Client: A phenylalanine on a target helix stands out at this site, beside a strand that pairs with my 80-residue minibinder. The target is a two-component sensor histidine kinase from Clostridioides difficile.

Target sequence: MIKGVIENTFSENTNKTSEIEIHNKILKINTFPVEYKKNNTEYIVVLIKDITNDKIVEAKLLRENKMISIGQLASGVAHEIRNPLGIIRNNCYHLKDNVTMEEVNDCVKSIESNVDRASNIITQLVKFCKNIR

Starting binder: NRLRDKYPGFDGLEDLDLPEEVEEVEDQPPPIVAILREFLDIIDEIIEDFVDILREEEEEGVEEEDRIRNLIIIVRNPNQ

A model of the two together, with the target as the first chain:
Amino acid sequence: MIKGVIENTFSENTNKTSEIEIHNKILKINTFPVEYKKNNTEYIVVLIKDITNDKIVEAKLLRENKMISIGQLASGVAHEIRNPLGIIRNNCYHLKDNVTMEEVNDCVKSIESNVDRASNIITQLVKFCKNIR
Amino acid sequence: NRLRDKYPGFDGLEDLDLPEEVEEVEDQPPPIVAILREFLDIIDEIIEDFVDILREEEEEGVEEEDRIRNLIIIVRNPNQ
Repeated sequence: MIKGVIENTFSENTNKTSEIEIHNKILKINTFPVEYKKNNTEYIVVLIKDITNDKIVEAKLLRENKMISIGQLASGVAHEIRNPLGIIRNNCYHLKDNVTMEEVNDCVKSIESNVDRASNIITQLVKFCKNIR
Repeated sequence: NRLRDKYPGFDGLEDLDLPEEVEEVEDQPPPIVAILREFLDIIDEIIEDFVDILREEEEEGVEEEDRIRNLIIIVRNPNQ
């Protein structure tokens, strides 16, 4: 892991950057070859910095921004879900009356279709929320 | 890959923390490779010590301004 970065810095004579996680700490590793003549690397400087808090803050802010975005869309999502639910309710009210078997079949198909619509809206919202990490 | 750090019950990475070729091949690599592997093993120990210091500072409640956050290691090319 870090051994490969150091070996590559010696062999490629270029700066390298990597991140590793050890025991709940996230370390940023920068390697810098030092040469003087002949394109030979005499030394490598390995700078290691603990960036754990920086990463935690970045992740928290990203999550908060995504939650704010969901909150700003909540009214639109609510309307999208209410539409198929309203259609289902209306079909249920229709089924309480004297209806033909053809009307029963049409109501059942409409109910099933609108259950699927509501389910798809919820699925898309869940997919959006998973991107908050 | 650090899946075990996100999923503590995931044990598929135990042998990846110790590069086996570097640890087990002590006999006849080119001189630069043999010497470099010894230094790399020492560097792993230094990094573990550094992480221990970072965790001790956190457990003891050391103020953010007083915490050690950087480690600098200078590695010399042994063929010089």

Consultant: That is target F10, touched by binder L36 and V75. The binder's second strand runs along target E42 to I48, while its third helix covers target I2, K3, I6 and H23. All structures and changes in binding here are predictions, not measurements.

Client: What does the binder mutation R55N do?

Consultant: Predicted affinity hardly changes, so the starting design stays. In the third helix, R55 rests against target H23 and K25. Asparagine only grazes K25 and the pose shifts, suggesting that arginine's packing is dispensable.

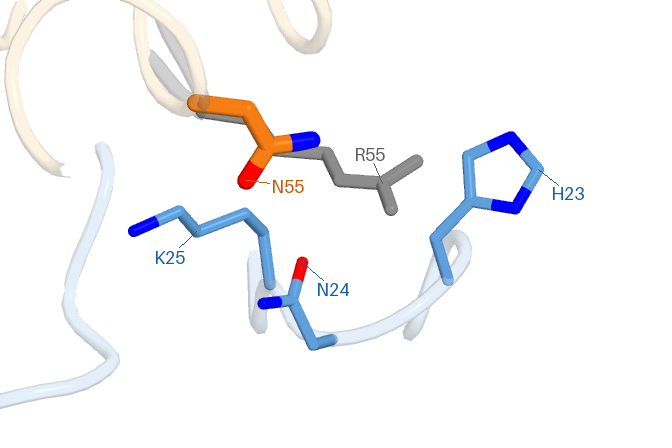
R55N beside target H23, N24 and K25, with the old side chain gray, the new one orange and target residues blue. The close-ups each come from a single predicted structure, whose polar contacts are dashed; the text goes by what most predictions agree on, which may be fewer bonds.

Client: And I73Y?

Consultant: It is expected to reduce affinity and is dropped. Binder I73 makes a backbone hydrogen bond with target V46. The variant has no reliable pose, so crowding by the larger ring is only a possibility.

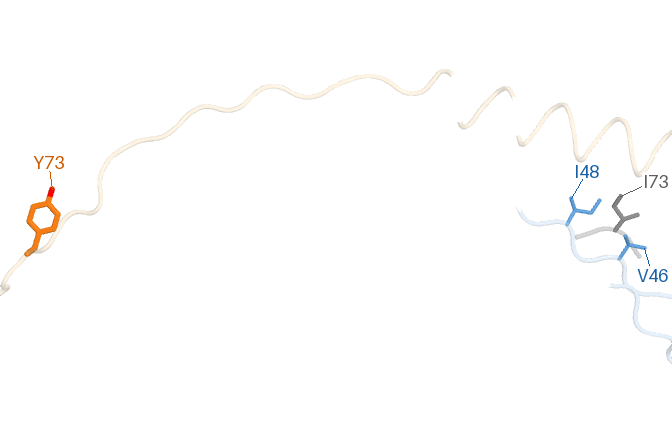
I73Y laid onto the earlier pose, near target V46 and I48.

Client: What about R2K?

Consultant: The calculation is indifferent, and R2 stays. Neither side chain at this first-helix position keeps contact with the target.

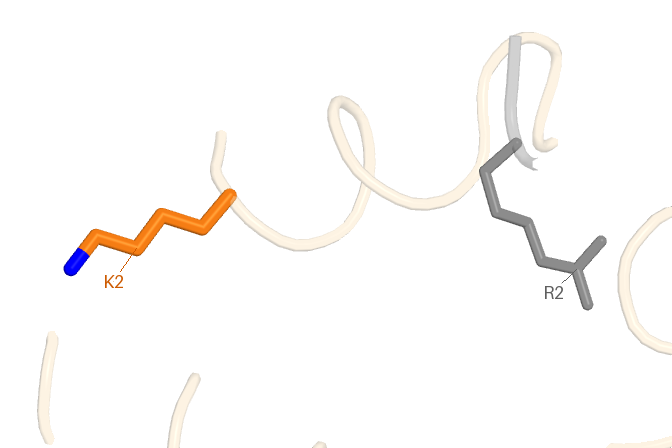
R2K, with the old binder laid onto the new pose.

Client: How does R55S fare?

Consultant: Affinity is expected to stay level, so it is not adopted. Serine gives up the packing against target H23 and just brushes K25, much as asparagine does.

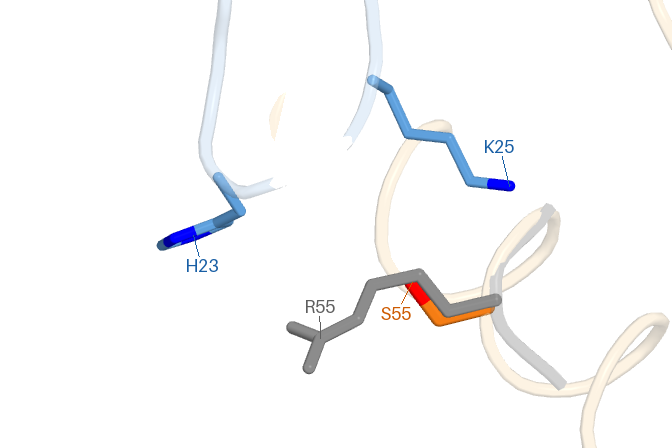
R55S beside target H23 and K25.

Client: And E48Q?

Consultant: This mutation is predicted to destabilize the complex and is rejected. From the third helix, E48 hydrogen-bonds to target H23. Glutamine is similar in size but neutral, so charge may matter, although the variant cannot be placed with confidence.

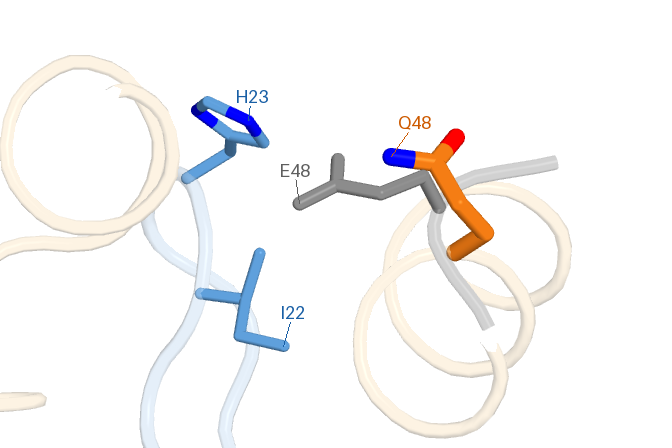
E48Q laid onto the earlier pose, near target I22 and H23.

Client: What if L54I, L71I and V75D come together?

Consultant: The calculation disfavors them, and none is kept. Originally, binder L54 packs against target K25 and D50, binder L71 against target I48, and binder V75 against target F10. Aspartate beside that ring could be costly, but no dependable pose emerges and no mutation can be singled out.

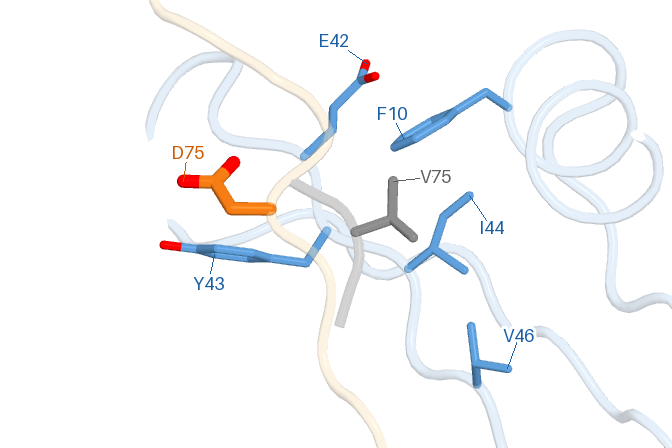
V75D among target F10, E42, Y43, I44 and V46.

Client: How about I43L?

Consultant: Reduced affinity is expected, so I43 remains. This third-helix residue leans on target I6, whereas the leucine variant's placement is uncertain. Both are equally large and hydrophobic, which suggests that shape matters.

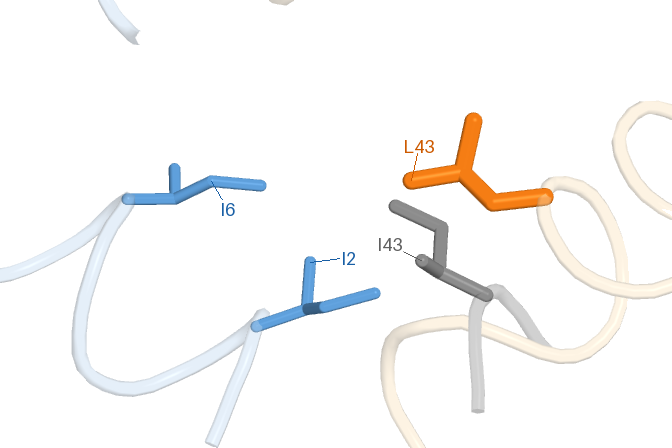
I43L near target I2 and I6.

Client: And L54V?

Consultant: It is disfavored by the calculation and set aside. Valine is shorter and less suited to a helix, so it might lose leucine's reach to target K25 and D50, but there is no trustworthy pose to confirm that.

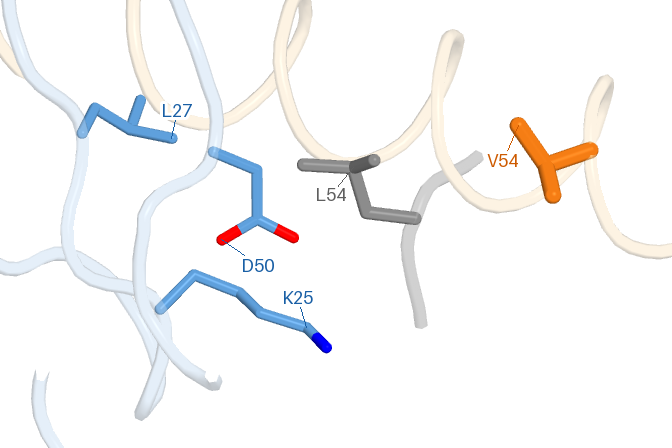
L54V laid onto the earlier pose, near target K25, L27 and D50.

Client: What do D17P, D44E and N77F do together?

Consultant: They are predicted to stabilize the complex, giving the best design so far. Loop position 17 has no lasting contact either way. Binder E44 keeps the salt bridge to target K3 and adds packing there. On the strand, F77 loses asparagine's hydrogen bond to target T41, retains its contacts with target E42 and reaches hydrophobic target I44.

The pose shifts too: binder I73 meets target I48, binder E48 loses its bond to target H23, and binder V75 leaves target F10. The credit cannot be divided here.

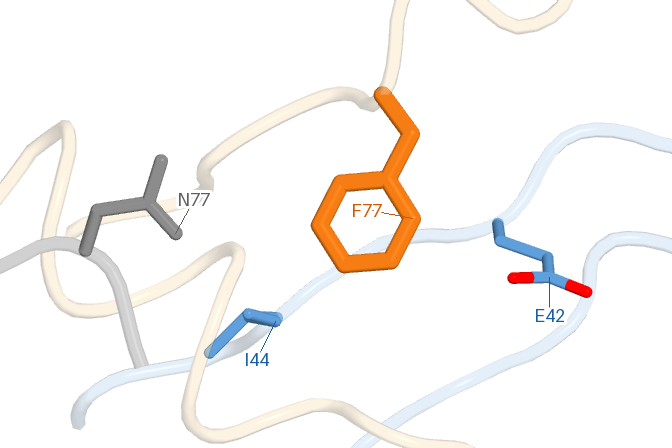
N77F near target E42 and I44, with the old binder laid onto the new pose.

Client: From there, what about D15E, E64D and F77N?

Consultant: Predicted affinity is about the same, and none is carried forward. Loop position 15 still lacks steady contact, and loop position 64 still skims target N53. Binder N77 trades packing on target I44 for the bond to target T41's backbone, with no evident net cost in this combination.

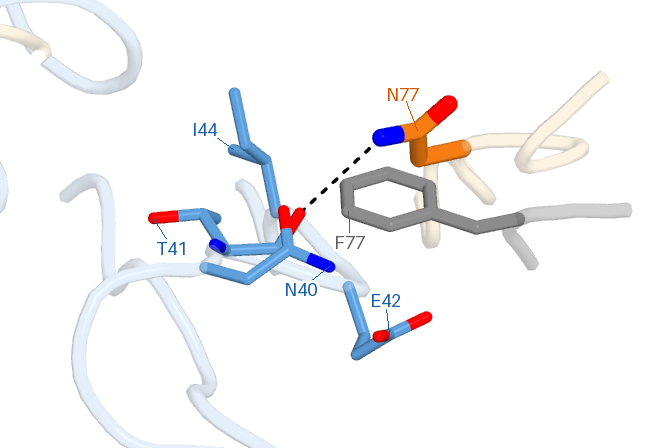
F77N beside target N40, T41, E42 and I44.

Client: And E24K?

Consultant: It is expected to enhance affinity and joins the best design so far. Neither residue at this second-helix position holds a target contact. Elsewhere, binder L36 gains packing with target T31, and binder I47 with target I6, so the effect may be indirect.

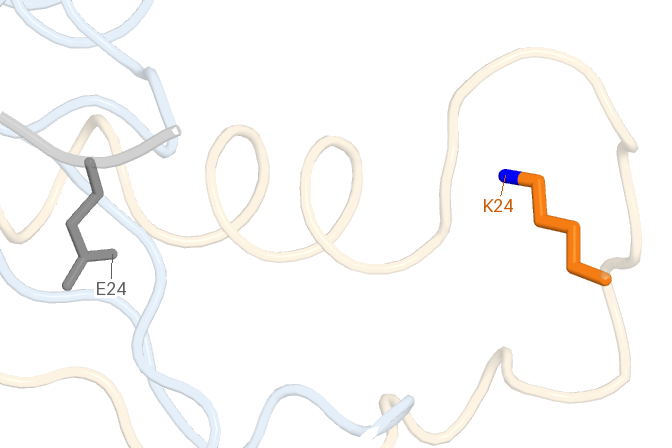
E24K, with the old binder laid onto the new pose.

Client: What does N79H do?

Consultant: A less stable complex is predicted, so N79 stays. In the binder's tail, asparagine touches target N40, while histidine packs against and hydrogen-bonds to target E42. Binder I32, L36 and E44 lose contacts with target I44, T31 and I2, respectively, which may outweigh the new bond.

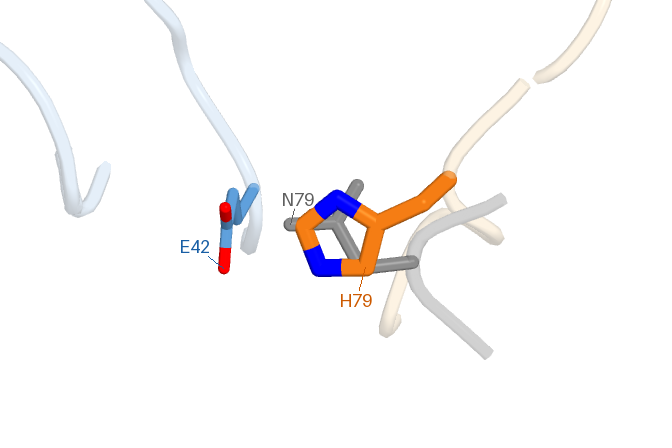
N79H near target E42, with the old binder laid onto the new pose.

Client: And F77N by itself?

Consultant: It is expected to reduce affinity sharply, so F77 stays. Here the ring lies against target T41 through I44. Asparagine bonds to target T41 and E42 but packs only against E42, and binder L36 and I47 lose contacts too. The ring's coverage seems valuable, though dependent on context: the same reversal is neutral alongside D15E and E64D, before E24K.

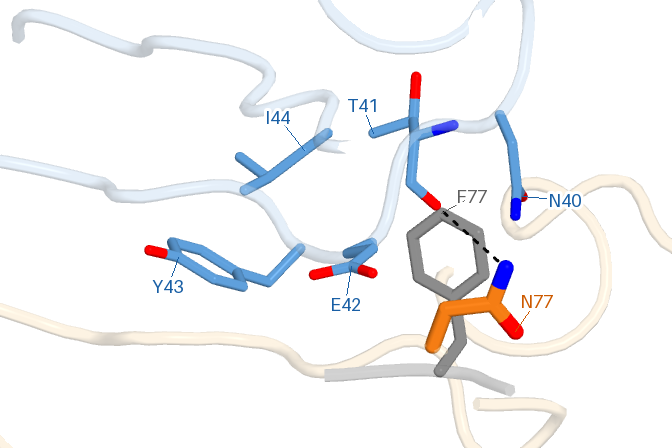
F77N beside target N40, T41, E42, Y43 and I44.

Client: What about I73V, F77N and Q80N?

Consultant: The calculation strongly disfavors this variant, and it is discarded. It shortens binder I73, which touches target I48, removes the F77 ring and changes Q80, which has no steady partner. No credible pose results. Losing the ring plausibly contributes, but the effects are not separated.

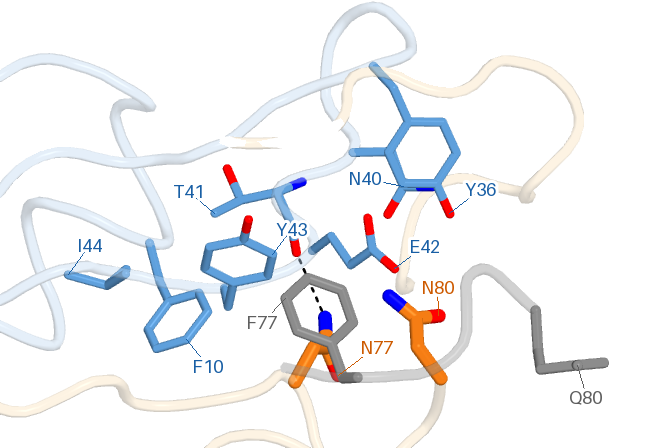
F77N and Q80N with target F10, Y36 and N40 through I44.

Client: How does F39D fare?

Consultant: It is favored by the calculation and enters the best design so far. Neither side chain at this loop position engages the target. Binder G12 gains a hydrogen bond to target Y36, and binder L13 settles against target Y36 and Y43. Meanwhile, binder I32 and V33 leave target F10, and I32 also leaves target I44. This redistribution may explain the gain.

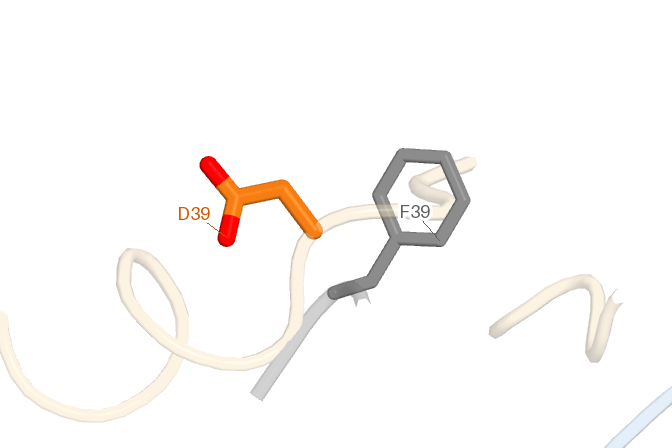
Close-up of F39D on the binder.

Client: And L71D?

Consultant: That is predicted to destabilize the complex, so L71 is retained. Leucine both packs against target I48 and pairs with its backbone. Aspartate instead touches target K49 in a shifted pose. Although new contacts form elsewhere, those of binder G12 and L13 go. A charge probably suits this hydrophobic spot poorly.

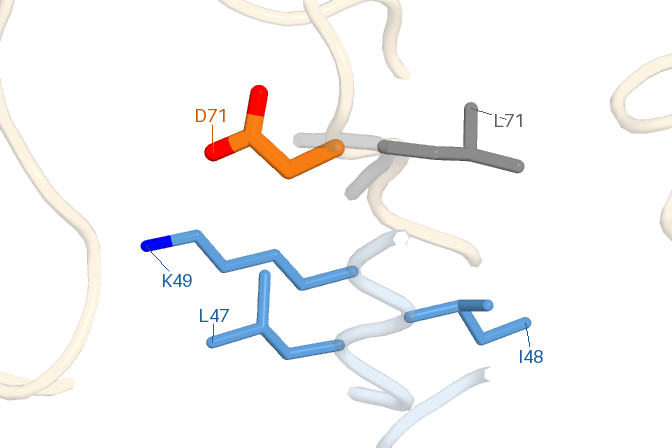
L71D beside target L47, I48 and K49.

Client: What about E58W?

Consultant: No clear change in affinity is expected, and E58 stays. Its salt bridge from the third helix to target K25 disappears, and tryptophan finds no lasting partner, so that bridge appears optional.

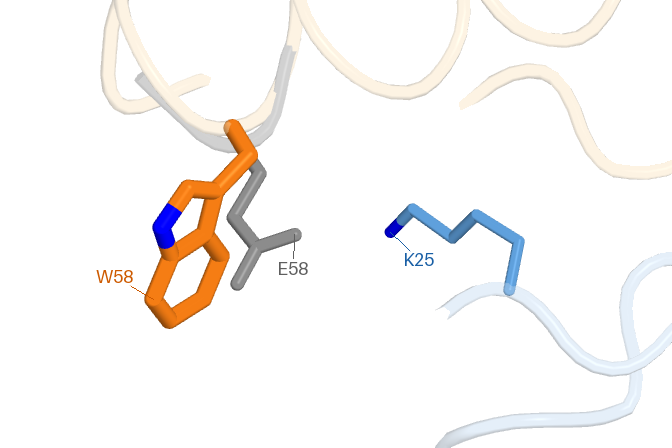
E58W near target K25.

Client: And I47T?

Consultant: Predicted stability is essentially unchanged, so I47 remains. Threonine keeps this helix position's contact with target I2 but loses target I48. New hydrogen bonds from binder E44 to the backbone of target M1 and I2 may compensate.

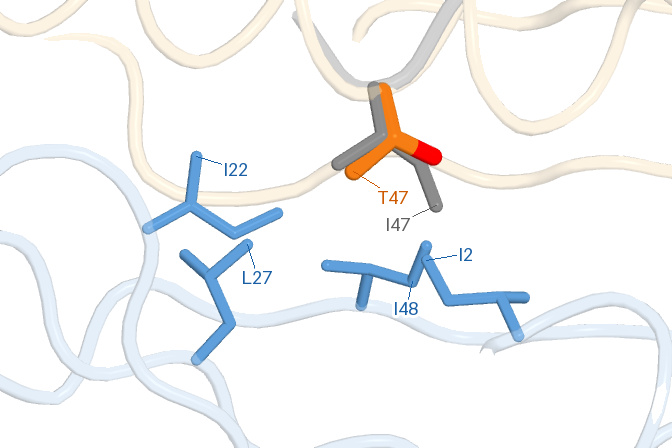
I47T among target I2, I22, L27 and I48.

Client: What does G9V do?

Consultant: Enhanced affinity is expected, and the mutation is kept. Neither loop residue steadily touches the target, while binder G12 loses its bond to target Y36 and binder I72 leaves target L47. The contacts do not explain the gain.

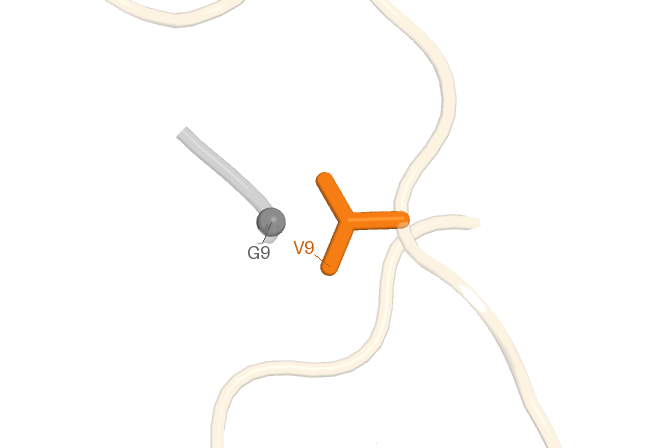
Close-up of G9V on the binder.

Client: Which design is best overall?

Consultant: The one carrying G9V, D17P, E24K, F39D, D44E and N77F. The calculation favors it far above the start, and its interface is predicted with confidence.

Final binder: NRLRDKYPVFDGLEDLPLPEEVEKVEDQPPPIVAILREDLDIIEEIIEDFVDILREEEEEGVEEEDRIRNLIIIVRFPNQ

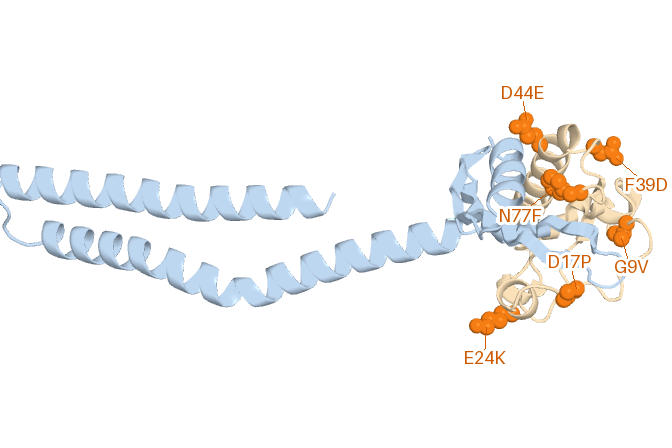
The whole final complex, with the target pale blue, the binder pale orange and side chains that differ from the start as orange spheres.

Client: So what does this target want from a binder?

Consultant: The predictions favor a strand whose positions 71, 73, 75 and 77 pair with the backbone of target I48, V46, I44 and E42. They prefer leucine to aspartate at 71, isoleucine to tyrosine at 73 and, in the later design, phenylalanine to asparagine at 77. That ring finally nestles against target I6, F10 and I44.

On the binder's third helix, they favor isoleucine at 43 against target I6, glutamate at 48 by target H23 and leucine at 54 against target D50. Binder positions 47, 55 and 58 tolerate the replacements tried. Binder L13, L16 and V22 add hydrophobic cover around target F32, Y36 and Y43, though no variant tests them directly.

The calculation argues against histidine at binder position 79, and against assuming that conservative swaps on the helix are harmless. It also favors V9, K24 and D39 in the binder, so positions without steady target contact deserve attention too.